A binder for this site on the bacterial YcfA-like protein must reconcile two kinds of surface: strands that offer polar side chains and backbone groups, and a helix on which valine and methionine lie among polar and charged neighbours. Covering the nonpolar parts risks burying polar groups without partners. All structures and binding effects described here are computed, not measured.

Target sequence: MSKWGKLITRICNLSKDLRFDELRKVLESCGYEMNAPRSGSSHYTFRKQGCAPITIPKHEPIKKVYVEMVRQIVESEAENDEDAE

Starting nanobody (VHH), with both chains numbered sequentially: EVQLVESGGRLVRTGGSLRLSCAASGSISDIYETGWFRQAPGKEREVVALIFTKPGYEWHADFVKGRFTISRDNAKNTVYLQMNSLKPEDTAVYYCAAETDHGDGYYWGQGTQVTVSS

Co-folded model of the target and the binder:
Amino acid sequence: MSKWGKLITRICNLSKDLRFDELRKVLESCGYEMNAPRSGSSHYTFRKQGCAPITIPKHEPIKKVYVEMVRQIVESEAENDEDAE
Amino acid sequence: EVQLVESGGRLVRTGGSLRLSCAASGSISDIYETGWFRQAPGKEREVVALIFTKPGYEWHADFVKGRFTISRDNAKNTVYLQMNSLKPEDTAVYYCAAETDHGDGYYWGQGTQVTVSS
Repeated sequence: MSKWGKLITRICNLSKDLRFDELRKVLESCGYEMNAPRSGSSHYTFRKQGCAPITIPKHEPIKKVYVEMVRQIVESEAENDEDAE
Repeated sequence: EVQLVESGGRLVRTGGSLRLSCAASGSISDIYETGWFRQAPGKEREVVALIFTKPGYEWHADFVKGRFTISRDNAKNTVYLQMNSLKPEDTAVYYCAAETDHGDGYYWGQGTQVTVSS
């Protein structure tokens, strides 16, 4: 299994050792762009045209709730591939 | 300092509906995120739904499958969880939680018991 495949598997399994940059890479691979937080905030917003934004604090260890949010996106992207033209 | 008080938990039959309320007080202008979590006996606390303010955005866990809806009334500083098509596995203590812009962790309410009978 590739390093990428292992990362996706860890996200889908809600691993507790995931780092912020690992979630960032997966979100960016799904077409999201990261915006820097406002001054004094630890929260980074990821945006994609036509999709709801996703906001994740850069505070490790990453809470499981944010891994669940990313998992939902990963699983949604896999389901949508079969309708591509 | 943020204080959260949940209300609305009670016994309902399978297929029933229930609305939970979470009233926030204290330093509420800093609240960035409010959400509902639940914990069944012998299980870990799990996220049910979240609502964000900057940007405005809601998120729901897959296991609610469009059955639960989070919402907010800014005038009352209150967040709601509308629960429909309730199942026995939804039986849990439901907790309200809030986080500020500084990411210092969640402030938690005391919890409200929801029991779904068959």

Each round modifies the reference, the best design so far, which changes only where stated.

Round 1 pairs Y32S in CDR1 with Y106L in CDR3. If these swaps were made, binding would probably be severely compromised. In the reference, binder Y32 rests against target H43 and T55, and binder Y106 against target K63. The variant cannot be placed reliably, and either lost ring could be responsible.

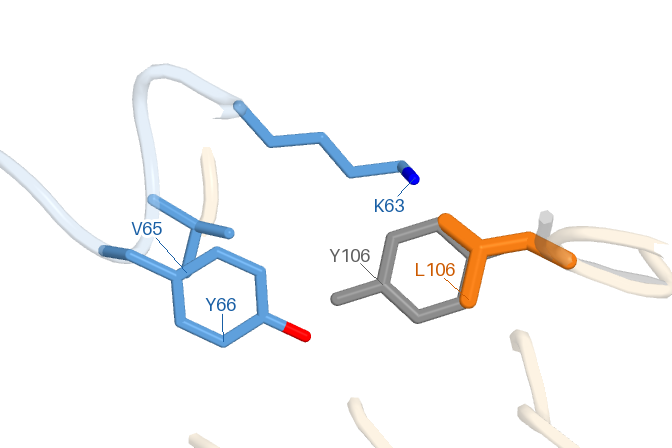
Y106L is overlaid on the reference pose near target K63, V65 and Y66, with the old side chain gray, the new one orange and target residues blue. Throughout, dashed lines are the polar contacts of just the one model drawn; the text goes by what most predictions agree on, which may be fewer bonds.

In round 2, predicted binding after Y32F and P55N is weaker. Binder P55, in CDR2, originally touches target T45, R47 and P53. Asparagine replaces its rigid ring with a polar amide, while phenylalanine removes a hydroxyl from binder position 32. No dependable pose emerges, and this round cannot separate the effects.

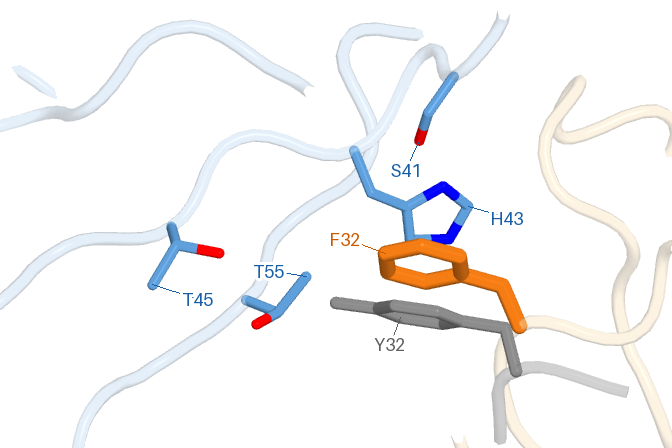
Y32F is shown with target S41, H43, T45 and T55.

Round 3 tests Y32F alone, and its computed effect is to leave binding about as it is. Phenylalanine keeps the contacts with target H43 and T55, so the hydroxyl appears dispensable. This implicates P55N in the preceding loss.

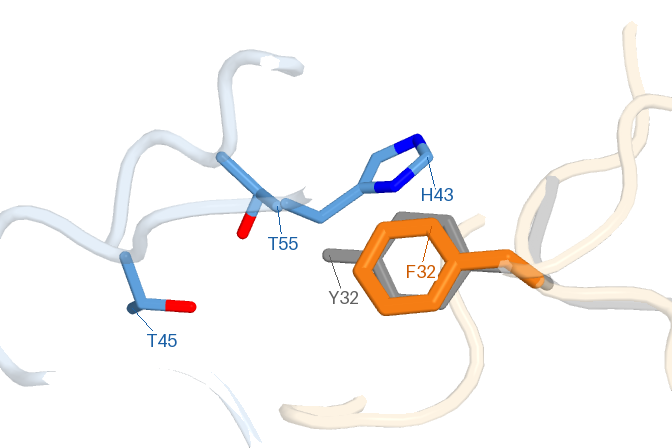
Y32F is shown beside target H43, T45 and T55.

For the Y32F and P55L variant of round 4, predicted affinity stays roughly level. Binder F32 again meets target H43 and T55, while leucine trades proline's contacts with target T45, R47 and P53 for packing against target T55. This nonpolar replacement seems tolerated but brings no advantage.

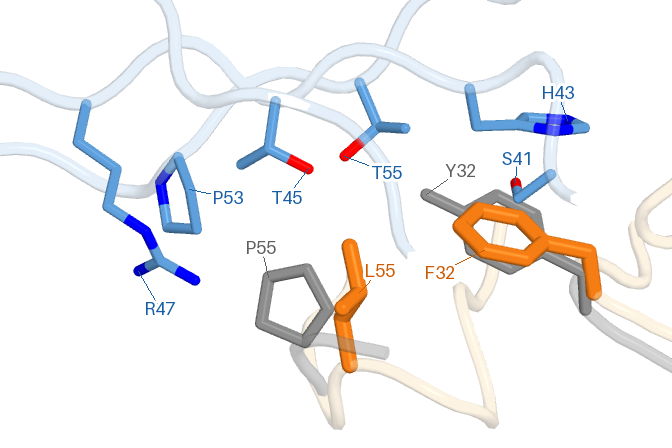
Y32F and P55L appear among target H43, T45, R47, P53 and T55.

Assuming the binder acquires F52V and Y57V, as in round 5, the complex is expected to be less stable. In the reference CDR2, F52 covers target T55 and M69, and Y57 covers target P53, I54 and M69. Valines may be too short to span strand and helix, although the variant's pose is uncertain and neither swap is tested alone.

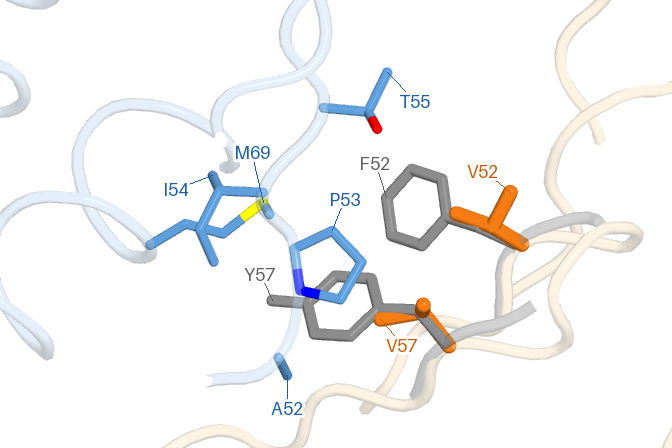
F52V and Y57V are overlaid on the reference pose near target P53, I54, T55 and M69.

Round 6 combines Y32F with F52Q, which would probably improve binding. Binder Q52 still lies against target T55 and now hydrogen-bonds to its backbone, while binder F32 extends its contacts to target P57. Elsewhere, binder K54 gains a backbone hydrogen bond to target T55, binder W59 reaches target V65, and binder D62 forms a salt bridge with target R71. The salt bridge from binder E44 to target K64 disappears, as does packing of binder P55 and Y57 against target T45 and P53, respectively.

Because Y32F alone is neutral, the gain likely depends on F52Q, whose amide can satisfy a strand backbone as a phenyl ring cannot. Both swaps enter the reference.

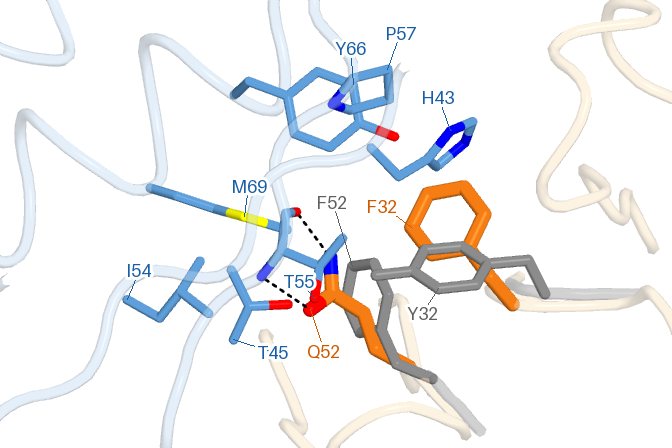
Y32F and F52Q are shown with target H43, T55, P57, Y66 and M69.

In round 7, modelled binding after P55T is stronger. The binder's new threonine preserves proline's contact with target P53 and adds a hydrogen bond to that residue's backbone. This plausibly outweighs the loss of backbone-mediated hydrogen bonds from binder K54, T100 and H102 to target T55, H43 and G40, respectively. Given the result with asparagine, geometry seems to matter as well as polarity. P55T is carried forward.

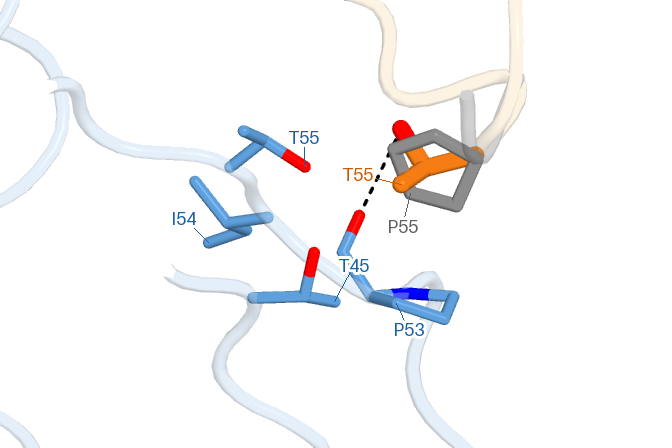
Binder P55T is shown with target T45, P53, I54 and T55.

Round 8 introduces T55P and G105P, whose predicted effect is to weaken binding. Restoring proline removes the hydrogen bond to target P53. Binder F32 also loses target P57, while binder Y57 picks up target A52. Position 105 in CDR3 makes no persistent contact in either form. The reversion is a natural explanation, but a stiffer CDR3 may contribute.

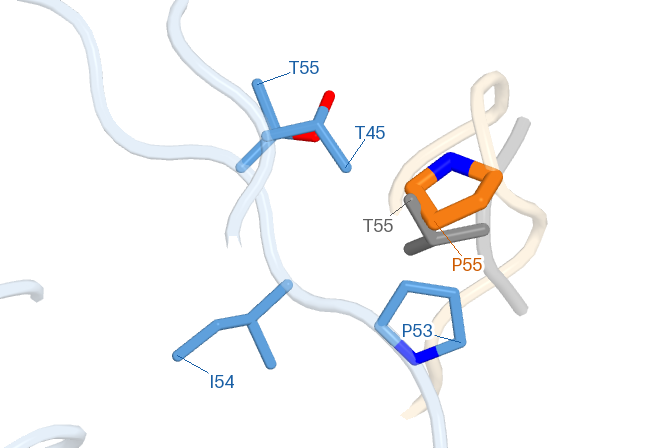
Binder T55P is shown with target T45, P53, I54 and T55.

For the Y57W variant of round 9, computed affinity falls sharply. Tryptophan retains tyrosine's contacts with target I54 and M69 and adds target A52, so the contacts do not explain the loss. The bulkier ring may fit poorly between strand and helix.

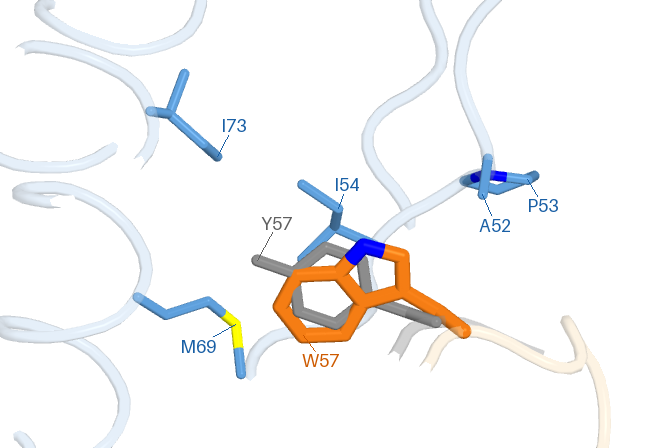
Y57W appears with target A52, P53, I54, M69 and I73.

With W59S, in round 10, the complex is expected to be much less stable. Binder W59, in CDR2, lies across target helix residues V65, E68, M69 and Q72 and hydrogen-bonds to the last of these. Serine cannot reproduce that broad coverage, which probably explains why the variant has no well-defined pose.

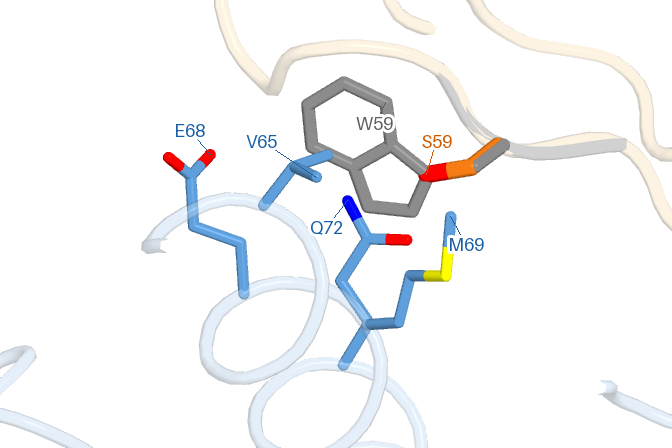
W59S is overlaid on the reference pose beside target V65, E68, M69 and Q72.

If Y57W and W59V were made together, as in round 11, binding would probably be badly compromised. No reliable complex is obtained. The first swap, at the contact with target I54 and M69, is already damaging alone. Valine presumably also gives up much of tryptophan's coverage of the target helix, but its own cost is unresolved.

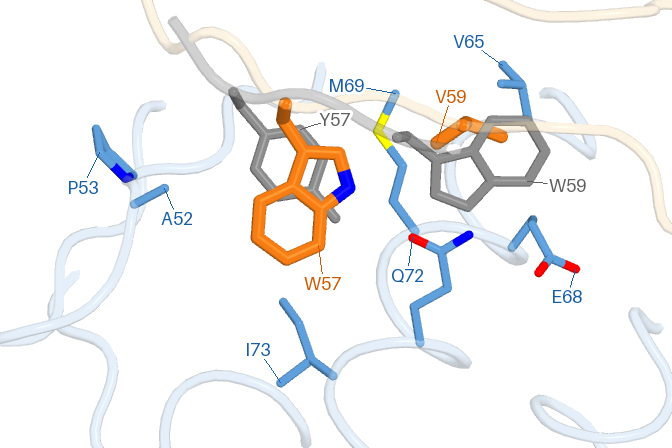
Y57W and W59V are shown with target A52, P53, V65, E68, M69 and Q72.

In round 12, predicted binding after L50Y and D101M is far weaker. Binder L50, in CDR2, sits against target V65 and M69, whereas binder D101, in CDR3, only grazes target H43. Tyrosine could crowd a nonpolar patch that suits leucine. With paired swaps and no trustworthy pose, however, a cost from methionine cannot be excluded.

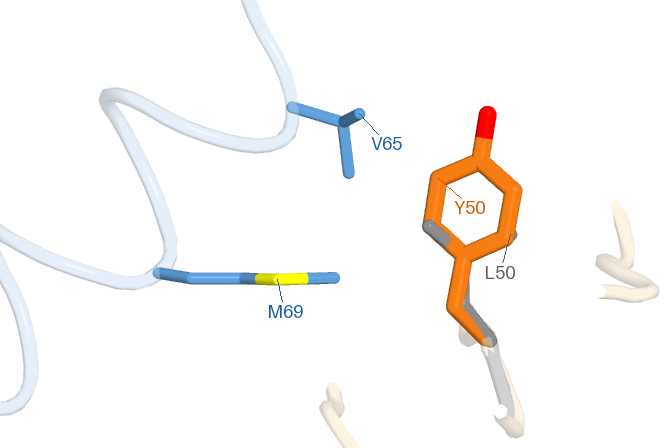
L50Y is shown beside target V65 and M69.

What Y57M does to modelled binding in round 13 is weaken it. Like tryptophan, methionine keeps target I54 and M69 and adds target A52, so the contacts again offer no clear cause. Tyrosine's particular shape may suit this position better than a larger ring or an aliphatic chain.

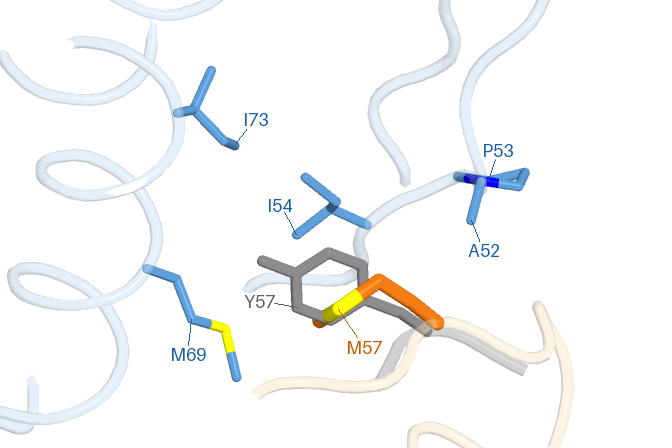
Y57M appears with target A52, P53, I54, M69 and I73.

For the Q52E and G103S variant of round 14, predicted affinity falls steeply, and the pose becomes uncertain. Binder Q52 hydrogen-bonds to the backbone of target T55. Glutamate is similar in size but lacks the amide donor and would bring a negative charge to the strand, a plausible penalty. Binder G103 has no lasting target contact, yet replacing it could alter the conformation of CDR3.

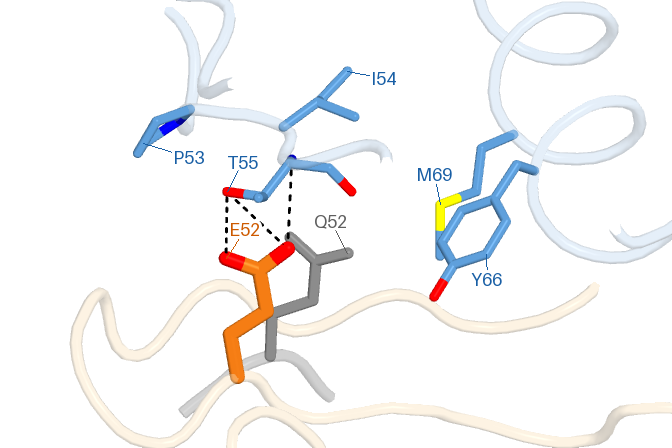
Q52E is shown with target P53, I54, T55, Y66 and M69.

Assuming the binder acquires F32H, in round 15, the complex is predicted to be about as stable as before. Phenylalanine touches target H43, T55, P57 and Y66, whereas histidine retains only H43. The narrower footprint has no evident cost, suggesting that a ring against target H43 may suffice. The reference keeps F32.

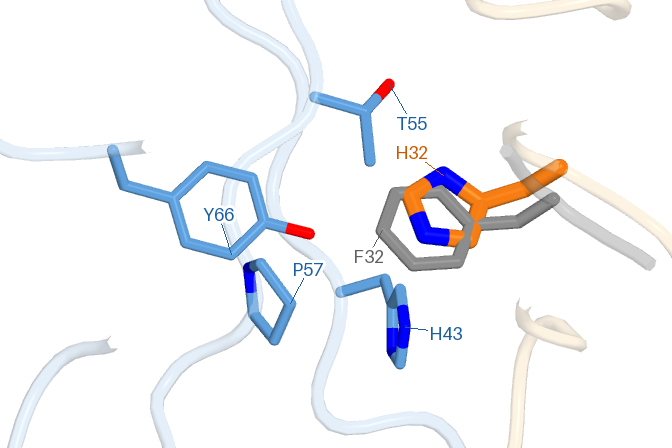
F32H is shown with target H43, T55, P57 and Y66.

Round 16 makes E33D and Y106A, which would probably compromise binding greatly. In CDR1, the shorter aspartate keeps glutamate's hydrogen bond to target Y66 but no longer packs against it. In CDR3, alanine gives up the contact with target K63. Either loss of packing could matter, and the surviving hydrogen bond is apparently not enough.

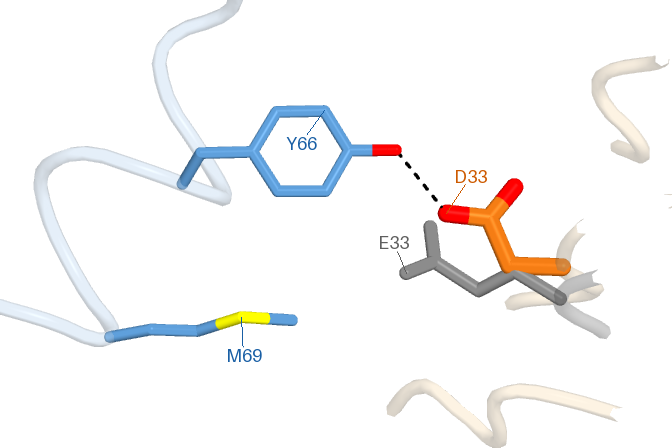
E33D is shown beside target Y66 and M69.

In round 17, computed binding after D101Y and Y106Q is stronger. Binder Y101 settles against target H43, which aspartate only brushes, and binder Y57 regains target P53. Binder Q106 retains just a marginal contact with target K63. Aromatic packing against the histidine may more than repay that loss, although neither swap is isolated. Both enter the reference.

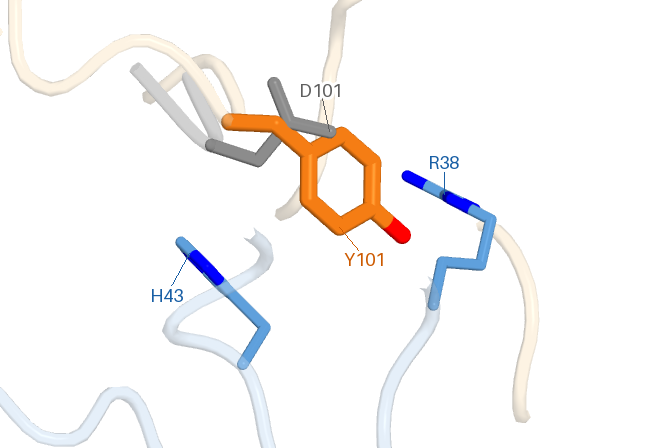
D101Y is shown beside target R38 and H43.

The design from round 17 is the best overall, carrying Y32F, F52Q, P55T, D101Y and Y106Q. It is predicted to bind far better than the starting nanobody, with moderate confidence in the modelled interface.

Final sequence: EVQLVESGGRLVRTGGSLRLSCAASGSISDIFETGWFRQAPGKEREVVALIQTKTGYEWHADFVKGRFTISRDNAKNTVYLQMNSLKPEDTAVYYCAAETYHGDGQYWGQGTQVTVSS

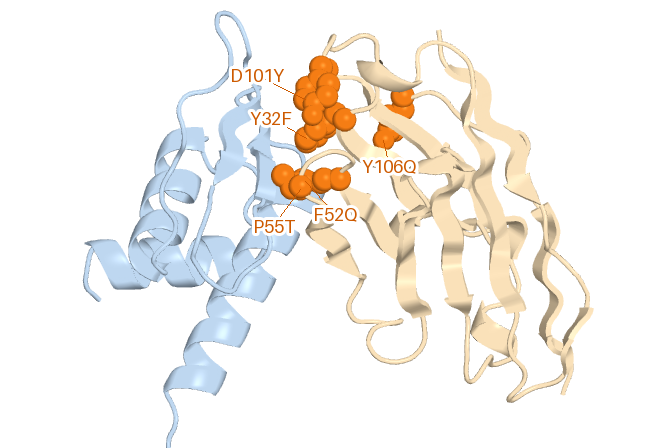
The whole final complex is shown with the target pale blue, the binder pale orange and the side chains that differ from the start as orange spheres.

For this target, the predictions favor a binder whose CDR2 covers the helix with nonpolar side chains and meets the strand backbone with neutral hydrogen-bond donors. Binder W59 and L50 cover target V65 and M69, and binder Y57 spans from M69 to the target strand at P53 and I54. Binder Q52 and T55 bond to the backbone of target T55 and P53, respectively. Around target H43, the favored side chains are rings: phenylalanine, tyrosine or histidine at binder position 32 and, less certainly, tyrosine at 101. Acidic binder residues complete the modelled interface, with E33, D62 and E99 meeting target Y66, R71 and K63, respectively.

The predictions most clearly disfavor shrinking binder W59 to serine and replacing binder Y57 with tryptophan or methionine, even though the latter two add a contact. Paired swaps, whose individual costs are less certain, also argue against a bulky ring at binder position 50, valine or a negative charge at 52, asparagine at 55, serine at 32, and shortening 33 and 106 together.